Reading an antibody's predicted grip on dephospho-CoA kinase

The target is dephospho-CoA kinase from Alphaproteobacteria, and the binder is an antibody Fv, a heavy-chain and a light-chain variable domain, with residues numbered sequentially along each chain.

Target sequence: MIILGVTGSVGMGKTEAGKCFLNNKIDVFDCDKEIATFYNKKDIIIEIKKSFPSTVQNSVVDKNALANIVFNDKKKLKHLEGLIHKKLQEKQSFWLRKKIREKKNLLVFDVPLLFEKDNIKKYDIVVVLSCNKDLQKRRVLKRQDWSEDRYEKTLKEQIPDRTKQTLADIIIKSDRGKRYLYQEIVKIIKEVENKKNRKIDDILKEF
Starting binder: VH: QVQLKESGPGLVAPSQSLSITCTVSGFSSFIYSSNWVRQPPGKGLEWLGMITSDGILAYNSALKSRLSISKDNSKSQVFLKMNSLHTDDTARYYCARSRRLRFTYWGQGTTLTVSS VL: DIQMTQSPASLSASVGETVTITCRASGNIDLYVAWYQQKQGKSPQLLVYYTDRLADGVPSRFSGSGSGTQYSLKINSLQPEDFGSYYCQHWSDAQWTFGGGTKLEIK

This is the structural model for those sequences.
């Protein structure tokens, strides 16, 4: 089994790349999508209410209120990250064990903060998506509730794209059209399916 | 497998420029950055700089003003240029390929002597 | 930038002994350390990456460990082919840094 980590700065085309993997019947664990569901989970809501009681009303987490509280308080941010990381690790391990039982040969983890916050030892191959800065900015600012200020702040929280490219195994340019992106992903799938696998026990000890 | 071979002038006078070529052979589907590393006689390894497959450059900050790295993909070659040579630049010069925080492939190196 | 201080600079040991080579960073290393072996007159070769993973073909008598500012390479039951020079290496902020090296000699 080969574990592929896919990352890139905001607006670099990770969503479209994920669709390409899914269209080729490759299972994708989307870390951001999973984390978004955590705020609806009873155990997480209880833990957030214990630590940040003003952000939970009627068993519903106010994500904006929570973000404002932790924005300027590094200790509170670290505590929230600890809660989320624990749950994410449990979900990743469960999903991975399920895919092992299903005899899958290639799994994809979509990890937006792979170099910033994750353990690169989890992944046999790291793919970085990159595009030109003007296209990146246009893509992000077209999204609902994105401003130029939010965009610039988000970029300051991420490792620069140039640095991510020096850490990658594979770089895919997402500014050369959707057909190019699809063709590059198909090449990766074909190539990694024939590569030597890590032992399952070695994979599991990182998750 | 990827193989690397350095070729250079061997002997250069002080104040002149060095030009060394690394020729890459073999095939890999993974992207590697190309690095230059030198080793003075009896001394340790010193990283000089690198170029990624996309042409992104990084240099040893202490040497940056004297270094230039470039490549020619059509010839599978990577180039190191170093200006204003001193006798202290006498060393064995290696090219090496890096991926995922390690140097996987090394050339045999080529010796440069800087002498009058 | 983070510098690596490697110790000892030179070490004499007998076949069958166990030795430890240490690298100390001037600040916390956020990522990992790699280790290289260089036999006399040869190019360096990768031994360990990600701090504790052996490269392909490296004997299990080699092991790497460490975190934060201190990293070690341990060689159990030295063999004649293990004598040579050893270098630690790390990546930080677009810079590669090697330690000063350790020369391991037969006693």
């Amino acid at each position: 089994m080969i574990i592929l980590g896919v990352t890139g700065s905001v607006g670099m085309g990770k969503t479209e790349a994920g669709k390409c993997f899914l269209n080729n019947k490759i299972d994708v664990f989307d870390c951001d999508k999973e984390i978004a569901t955590f705020y609806n989970k009873k155990d997480i809501i209880i833990e957030i209410k214990k630590s940040f009681p003003s952000t939970v009303q009627n068993s519903v987490v106010d994500k904006n209120a929570l973000a404002n509280i932790v924005f300027n308080d590094k200790k509170k941010l670290k505590h929230l990250e600890g809660l989320i990381h624990k749950k994410l690790q449990e979900k990743q391990s469960f999903w991975l064990r399920k895919k092992i039982r299903e005899k899958k040969n290639l799994l994809v983890f979509d990890v937006p903060l792979l170099f910033e916050k994750d353990n690169i030892k989890k992944y046999d191959i790291v793919v970085v998506l990159s595009c030109n800065k003007d296209l990146q900015k246009r893509r992000v600012l077209k999204r609902q509730d994105w401003s130029e200020d939010r965009y610039e702040k988000t970029l300051k929280e991420q490792i620069p794209d140039r640095t991510k490219q020096t850490l990658a195994d594979i770089i895919i340019k997402s500014d050369r059209g959707k057909r190019y992106l699809y063709q590059e992903i198909v090449k990766i799938i074909k190539e990694v399916e024939n590569k030597k696998n890590r032992k399952i026990d070695d994979i599991l000890k990182e998750f | 497998q990827v193989q690397l071979k350095e070729s250079g002038p061997g002997l250069v006078a002080p104040s002149q420029s060095l030009s060394i070529t690394c020729t890459v052979s073999g095939f890999s589907s993974f992207i590697y950055s190309s690095n230059w590393v030198r080793q003075p006689p009896g001394k340790g390894l010193e990283w000089l700089g690198m170029i990624t497959s996309d042409g992104i450059l990084a240099y040893n900050s202490a040497l940056k003003s004297r270094l230039s790295i470039s490549k020619d993909n059509s010839k599978s070659q990577v180039f190191l240029k170093m200006n204003s040579l001193h006798t202290d630049d006498t060393a064995r010069y290696y090219c090496a390929r890096s991926r995922r925080l390690r140097f996987t492939y090394w050339g045999q190196g080529t010796t440069l002597t800087v002498s009058s | 930038d983070i510098q690596m201080t490697q110790s000892p600079a030179s070490l004499s040991a007998s076949v069958g002994e166990t030795v430890t080579i240490t690298c100390r960073a001037s600040g916390n290393i956020d990522l990992y350390v790699a280790w290289y072996q260089q036999k006399q007159g040869k190019s360096p070769q990768l031994l360990v990456y990600y701090t504790d993973r052996l490269a392909d073909g490296v004997p299990s008598r080699f092991s790497g460990s460490g975190s934060g500012t201190q990293y070690s390479l341990k060689i159990n039951s030295l063999q004649p082919e293990d004598f040579g020079s050893y270098y630690c290496q790390h990546w930080s902020d677009a810079q590669w840094t090697f330690g000063g090296g350790t020369k391991l000699e037969i006693k």

Every structure and every outcome here is computed: predicted interfaces, not measured affinities, decide which design counts as better.

Carrying heavy-chain I56V and R100T and light-chain W91Y, the binder is probably a weaker binder than the baseline, here the starting design. Heavy-chain Ile56, in CDR-H2, packs against the target's Arg162 and Gln165; Val56 only grazes them. In CDR-H3, Arg100 pairs its charge with the target's Asp169 and hydrogen-bonds to the backbone of Ile120, Tyr123 and Asp124. Thr100 keeps hydrogen bonds to Asp169 and touches Ile120. Light-chain Trp91, in CDR-L3, covers Thr166 and Leu167, while Tyr91 has only a light touch on Leu167. The shorter side chains probably fill the interface less well, but the whole pose also moves, so no single swap can be blamed. The baseline stays.

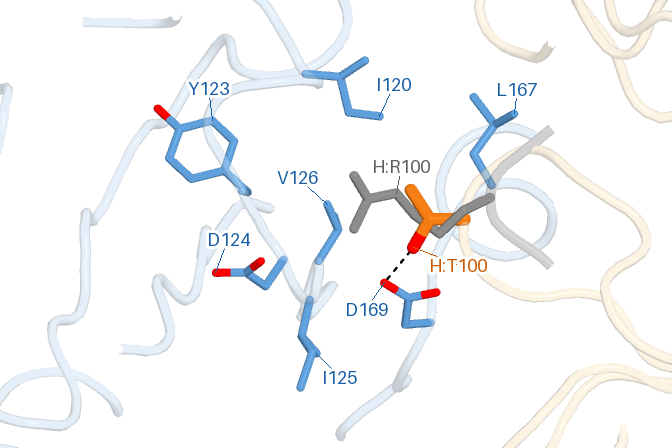
Close-up of heavy-chain R100T, with the old side chain in gray, the new one in orange and target residues including Ile120, Asp124 and Asp169 in blue. These views use one predicted model apiece and draw its polar contacts as dashes; the text counts only contacts that most of the models share.

Following heavy-chain D54F and R100N and light-chain Y32D, this binder is predicted to bind the target much more weakly. In the baseline, heavy-chain Asp54 in CDR-H2 forms a salt bridge with the target's Lys173, and Arg100 makes the Asp169 contacts described above. Light-chain Tyr32, in CDR-L1, hydrogen-bonds to Asn119 and packs on Ile120 and Lys121. The mutant's modelled pose is too uncertain to say what replaces any of this. Two of the swaps remove a charge that is paired with the target, which may contribute, but the three can't be separated. The starting design remains the baseline.

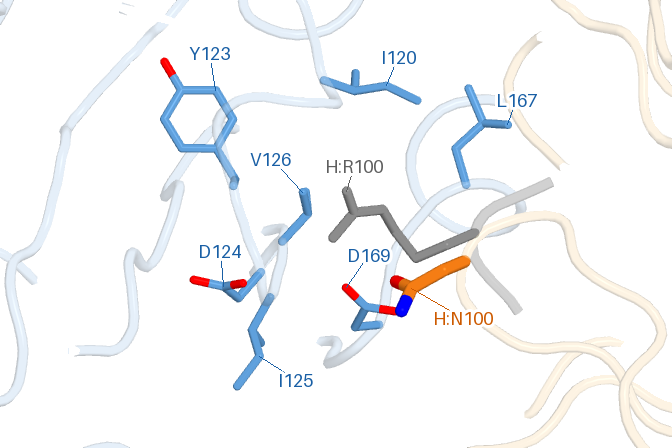
Close-up of heavy-chain R100N, laid onto the earlier design's pose, with target residues including Ile120, Tyr123, Asp124 and Asp169.

Now, when it comes to heavy-chain S33G, I56M and R99I, predicted binding to the target gets much worse. Ser33, in CDR-H1, has only slight contact with the target's Thr166. Ile56 packs on Arg162 and Gln165. Arg99, in CDR-H3, lies against Asp169 and forms a salt bridge with it, something the uncharged isoleucine can't do. That loss is a plausible part of the drop, though the model gives no reliable view of the new contacts and the swaps came together. None is kept.

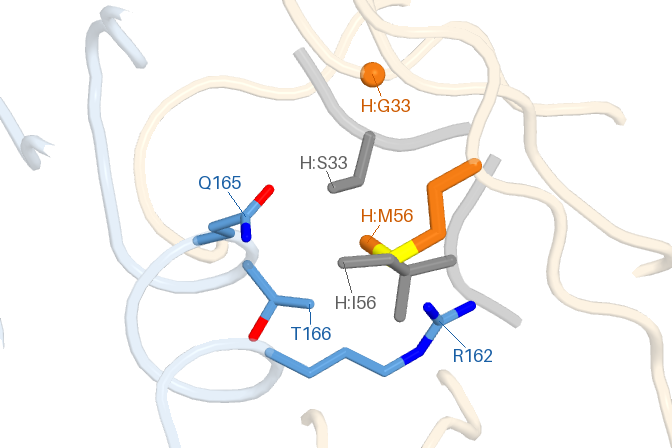
Close-up of heavy-chain S33G and I56M, with the target's Arg162, Gln165 and Thr166.

Light-chain Y32F is predicted to weaken binding to the target greatly. This is a single swap, and a small one: phenylalanine keeps the aromatic ring of Tyr32 but lacks its hydroxyl, so it can't make the side-chain hydrogen bond to the target's Asn119. The ring could in principle still pack on Ile120 and Lys121, yet the mutant has no trustworthy pose to check. One lost hydrogen bond seems a thin explanation for so large a drop, and the contacts offer no better one. The baseline is unchanged.

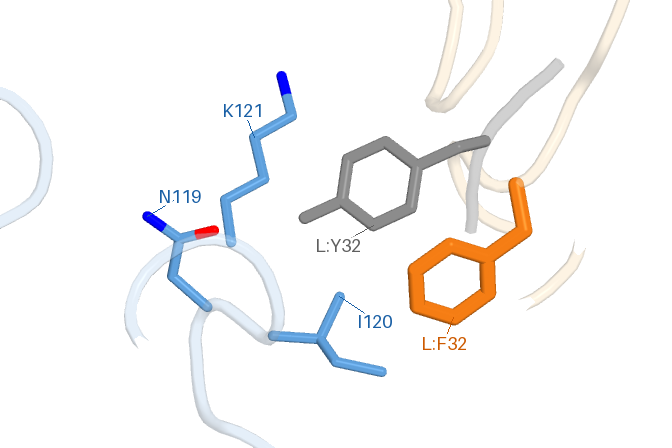
Close-up of light-chain Y32F, with the target's Asn119, Ile120 and Lys121.

Carrying light-chain Y32P, the binder is probably no different a binder from the baseline. Proline has neither ring nor hydroxyl, and at position 32 it makes no lasting contact with the target, so everything Tyr32 did with Asn119, Ile120 and Lys121 is gone. Elsewhere, heavy-chain Phe30 now packs on Glu191, and heavy-chain Asp54 hydrogen-bonds to the backbone of Ile171; these gains may offset the loss. The result also means that the missing hydroxyl alone can't account for the phenylalanine mutant. The swap isn't carried forward.

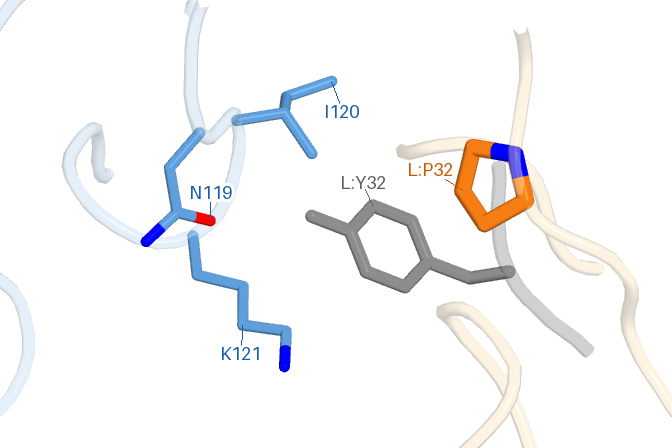
Close-up of light-chain Y32P, with the target's Asn119, Ile120 and Lys121.

Following heavy-chain D54N, this binder is predicted to bind the target more strongly. Asp54 spends its charge on a salt bridge with the target's Lys173. Asn54 gives that up and turns to Arg162, with one hydrogen bond from its own backbone and another from its side chain to the Arg162 backbone. Leu57, also in CDR-H2, loses its backbone hydrogen bond to the same arginine. Asparagine is neutral but still polar, so it can hydrogen-bond without needing a charged partner, which may suit this spot. With only one swap made, the predicted gain belongs to it, and the mutant becomes the new baseline.

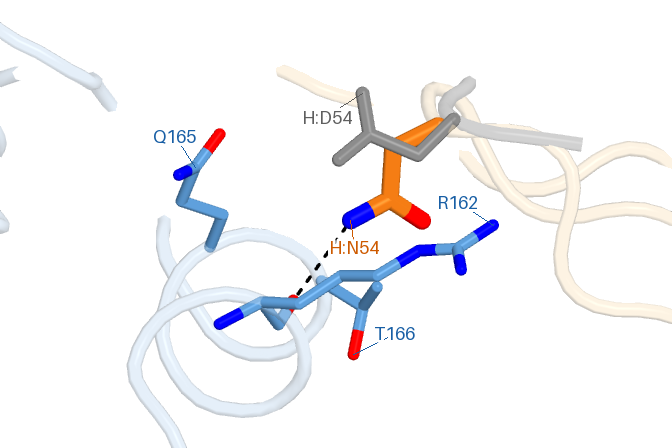
Close-up of heavy-chain D54N, with the old binder laid onto the new pose, and the target's Arg162, Gln165 and Thr166.

Now, when it comes to heavy-chain S29E, R99T and R100P, predicted binding to the target gets much worse. Ser29, in CDR-H1, hydrogen-bonds to the target's Glu191; Glu29 puts a negative charge near a negative charge and barely makes contact. Thr99 loses the salt bridge to Asp169 and only brushes it. Pro100 also loses its charge pairing with Asp169, though it does pack on Leu167, Ala168 and Asp169. The pose shifts too, and Ile31 drops its backbone hydrogen bond to Asp169. Losing both arginines beside an aspartate is a likely factor, but the shares can't be divided. The D54N design stays as the baseline.

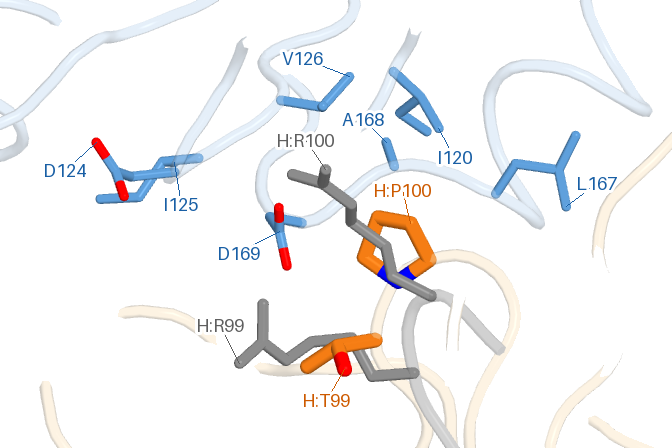
Close-up of heavy-chain R99T and R100P, with target residues including Asp124, Leu167, Ala168 and Asp169.

Heavy-chain F30R and I56V with light-chain D30K are predicted to strengthen binding to the target. Phe30, in CDR-H1, packs on the target's Ile125, Asp169, Ile170 and Lys195. Arg30 leaves that patch and forms salt bridges with Glu184 and Glu191, a sensible match of opposite charges. Val56 packs on both Arg162 and Gln165, where Ile56 reached only Arg162. Light-chain residue 30, in CDR-L1, has no steady contact with the target before or after. There are costs: light-chain Asp52 loses its salt bridge with Lys121, and Ile31 its backbone hydrogen bond to Asp169. The arginine looks the likeliest contributor, but no mutant tests it alone. All three swaps enter the new baseline.

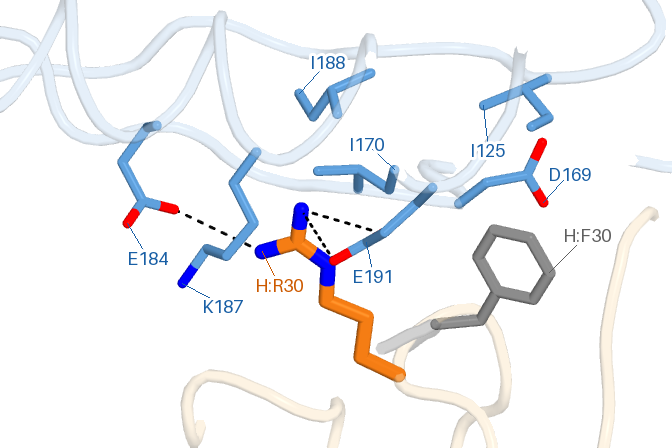
Close-up of heavy-chain F30R, with target residues including Ile125, Glu184 and Glu191.

Carrying heavy-chain M50N and N54L and light-chain R53H, the binder is probably a much weaker binder than the baseline. Met50, in CDR-H2, packs on the target's Thr166; Asn50 finds nothing steady. Leu54 still packs on Ile171, as Asn54 did. Light-chain Arg53, in CDR-L2, forms a salt bridge with Glu206 while sitting close to the like-charged Lys121; His53 packs on Lys121 but no longer pairs with Glu206. The lost packing and the lost charge pair may both matter, and nothing here separates them. The baseline holds.

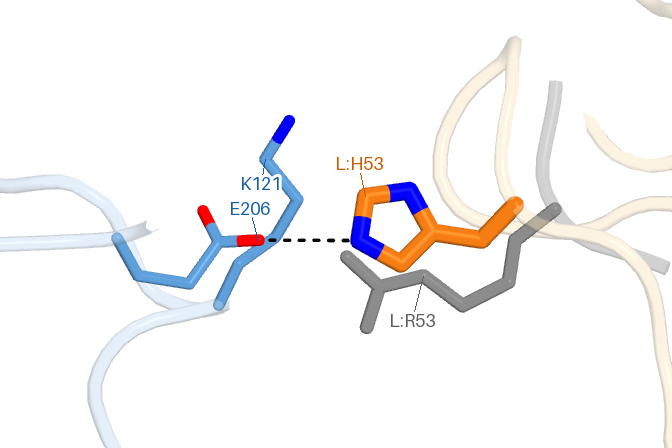
Close-up of light-chain R53H, with the target's Lys121 and Glu206.

Following heavy-chain L57V and light-chain Y32K and Y50I, this binder is predicted to bind the target more weakly. Val57 keeps the backbone hydrogen bond to the target's Arg162. Lys32 trades Tyr32's contacts with Asn119, Ile120 and Lys121 for faint ones with Phe115 and Ile120. Ile50, in CDR-L2, packs on Ile120 and Lys121, where Tyr50 packed on Lys121 alone. Placing a lysine in a region that already holds the target's Lys121 may be unhelpful, but that remains a guess with three swaps in play. None is adopted.

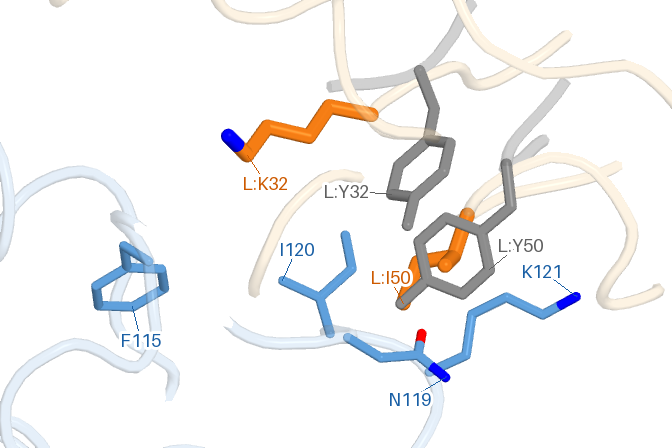
Close-up of light-chain Y32K and Y50I, with the target's Phe115, Asn119, Ile120 and Lys121.

Now, when it comes to heavy-chain R99D, predicted binding to the target gets worse. Arg99 packs on the target's Asp169, forms a salt bridge with it and hydrogen-bonds to the backbone of Asp124. Asp99 barely reaches Asp169. The likely reason is simple: the swap turns an attraction between opposite charges into a repulsion between like ones. Arg30 gains some packing on Glu191, evidently not enough to compensate in the prediction. As a single swap, this is clean evidence against aspartate here, and Arg99 stays.

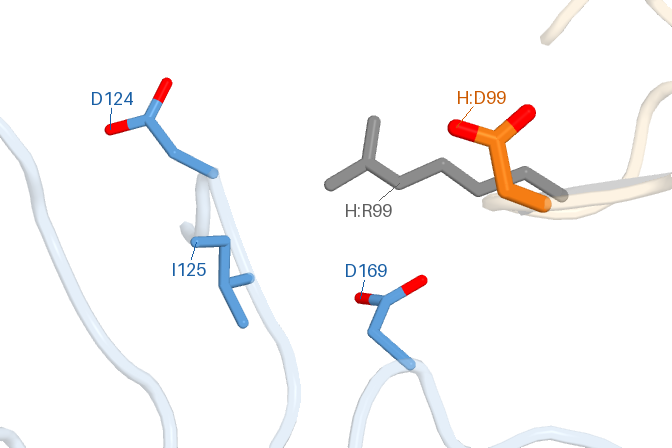
Close-up of heavy-chain R99D, with the target's Asp124, Ile125 and Asp169.

Heavy-chain I31K is predicted to leave binding to the target unchanged. Ile31, in CDR-H1, packs on the target's Asp169 and Ile170. Lys31 keeps both contacts and adds Ile125, but its positive charge comes close to the target's Lys195. The extra packing and the like-charge clash may roughly cancel. Isoleucine is retained in the baseline.

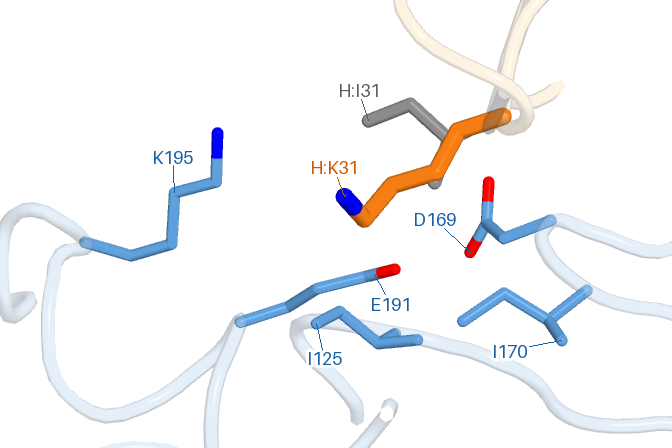
Close-up of heavy-chain I31K, with target residues including Asp169, Ile170, Glu191 and Lys195.

Carrying heavy-chain V56W, the binder is probably a much weaker binder than the baseline. Val56 packs on the target's Arg162 and Gln165. Trp56 still packs on Arg162 and picks up Thr166, but loses Gln165, and neighboring Leu57 loses its backbone hydrogen bond to Arg162. Light-chain Asp52 and Trp91 even gain contacts. The likeliest explanation is size: the large ring system seems to disturb how CDR-H2 sits. Val56 remains.

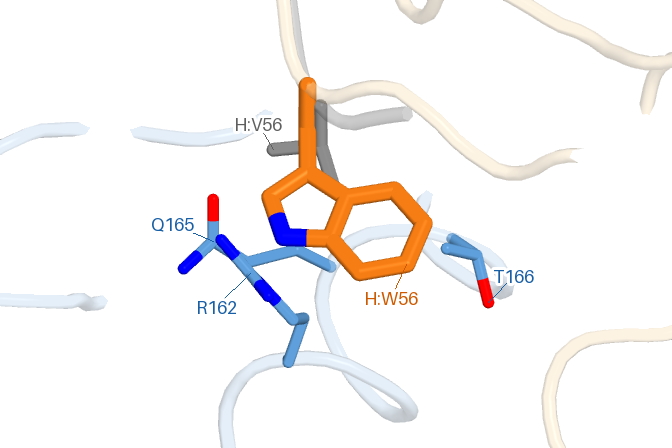
Close-up of heavy-chain V56W, with the target's Arg162, Gln165 and Thr166.

Following heavy-chain R100V, this binder is predicted to bind the target more strongly. Arg100 has a salt bridge with the target's Asp169 and side-chain hydrogen bonds to the backbone of Ile120, Tyr123 and Asp124. Val100 gives up all of those and instead packs on Ile120, Val126, Leu167, Ala168 and Asp169, with a backbone hydrogen bond to Asp169. Most of those neighbors are nonpolar, so a compact nonpolar side chain probably suits them better. Arg99 is still there to pair with Asp169. This single swap earns its own credit and becomes part of the new baseline.

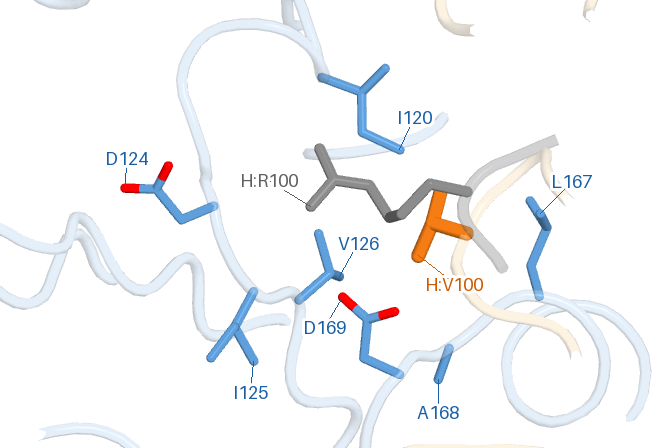
Close-up of heavy-chain R100V, with target residues including Ile120, Val126, Leu167, Ala168 and Asp169.

Now, when it comes to heavy-chain L57P and light-chain L31F and Y32I, predicted binding to the target gets worse. Pro57 keeps the backbone hydrogen bond to the target's Arg162. Phe31, in CDR-L1, packs on Phe115, Ile159 and Leu167, which Leu31 scarcely met. Ile32 holds on to Lys121 but loses Ile120 and the hydrogen bond to Asn119. Farther off, Ser29 loses its hydrogen bond to Glu191 and Val100 its packing on Leu167. The added aromatic contact evidently doesn't make up for these losses, though which swap causes them is unclear. The baseline is kept.

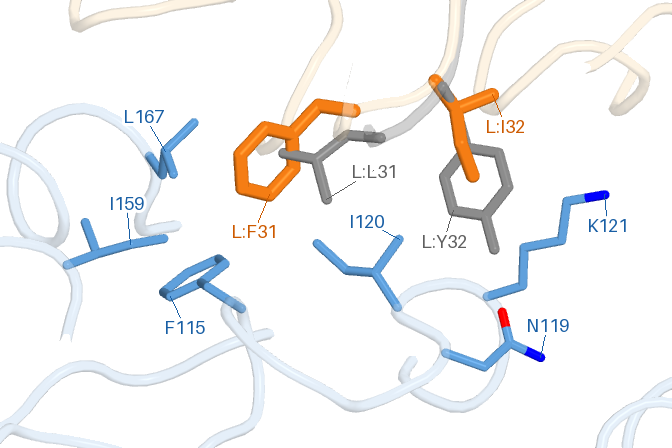
Close-up of light-chain L31F and Y32I, with target residues including Phe115, Asn119, Lys121 and Ile159.

Heavy-chain I31K, now made in the R100V background, is predicted to leave binding to the target unchanged. Here Ile31 packs on the target's Asp169, Ile170 and Glu191. Lys31 loses all three and sits near the like-charged Lys195, while Ser29 gives up its hydrogen bond to Glu191. Thr52 gains packing on Thr166. On paper that is a net loss, and the contacts don't explain why the prediction holds level. Ile31 stays.

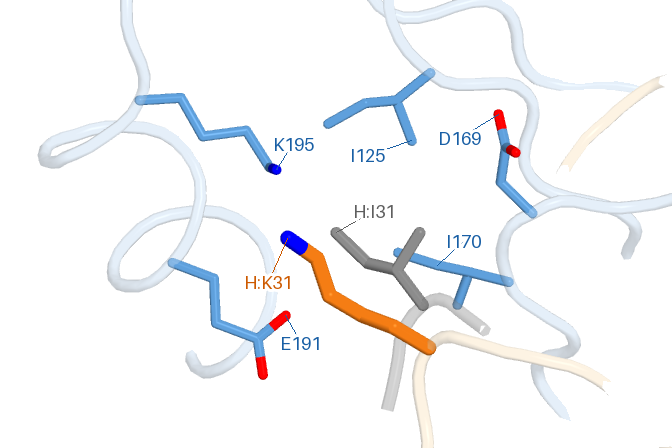
Close-up of heavy-chain I31K in the later design, with target residues including Asp169, Ile170, Glu191 and Lys195.

Carrying heavy-chain L57N, the binder is probably no different a binder from the baseline. Asn57 makes the same backbone hydrogen bond to the target's Arg162 as Leu57, and the only listed loss is Val56's packing on Gln165. Since the contact comes from the backbone, the side chain probably matters little. Leucine is kept.

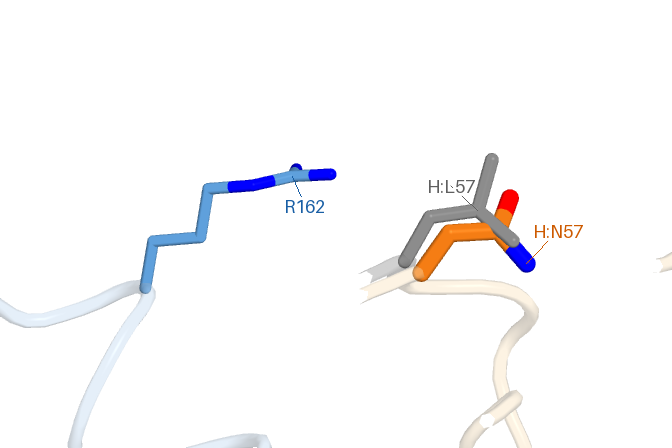
Close-up of heavy-chain L57N, with the target's Arg162.

The overall best is therefore the R100V mutant, which carries heavy-chain F30R, D54N, I56V and R100V and light-chain D30K. It is predicted to bind far better than the starting design.

Final binder: VH: QVQLKESGPGLVAPSQSLSITCTVSGFSSRIYSSNWVRQPPGKGLEWLGMITSNGVLAYNSALKSRLSISKDNSKSQVFLKMNSLHTDDTARYYCARSRVLRFTYWGQGTTLTVSS VL: DIQMTQSPASLSASVGETVTITCRASGNIKLYVAWYQQKQGKSPQLLVYYTDRLADGVPSRFSGSGSGTQYSLKINSLQPEDFGSYYCQHWSDAQWTFGGGTKLEIK

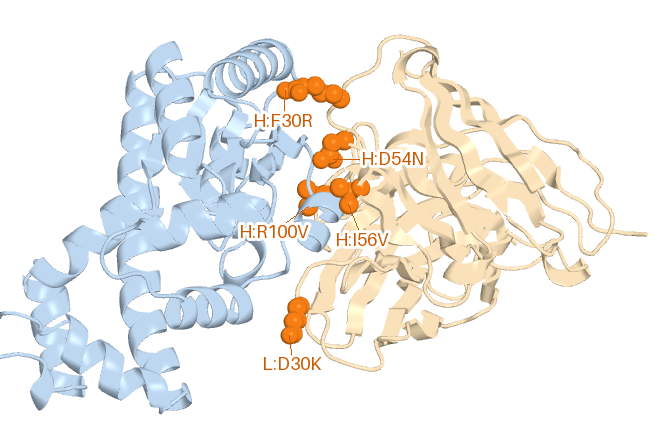
The whole final complex, with the target in pale blue, the binder in pale orange and the side chains that differ from the start as orange spheres.

What does this target want from a binder? The predictions favor a heavy-chain CDR-H3 that splits its work. Position 99 wants arginine to pair with the target's Asp169: aspartate is worse on its own, and isoleucine and threonine appear only in much weaker groups. Position 100 favors valine among the nonpolar neighbors; threonine, asparagine and proline all came in weaker combinations, so their own effects stay open.

In CDR-H2, position 54 favors neutral, polar asparagine over aspartate. Position 56 favors something modest like valine and should avoid tryptophan, although valine's own benefit was never isolated. Position 57 works through its backbone and tolerates asparagine. Met50 packs on Thr166 and is best left alone, with the caution that asparagine was tried there only in company.

In CDR-H1, arginine at 30 matches the target's Glu184 and Glu191, a likely but unisolated gain, while position 31 accepts isoleucine or lysine. On the light chain, Tyr50, Asp52 and Arg53 gather around Lys121 and Glu206, where an acidic residue facing the lysine and a basic one facing the glutamate make sense. Light-chain position 32 is the puzzle: tyrosine is the safe choice, phenylalanine is predicted to be much worse, and proline is about level. Above all, the predictions advise against putting like charges face to face at Asp169 and against forcing bulk into the tight stretch around heavy-chain position 56.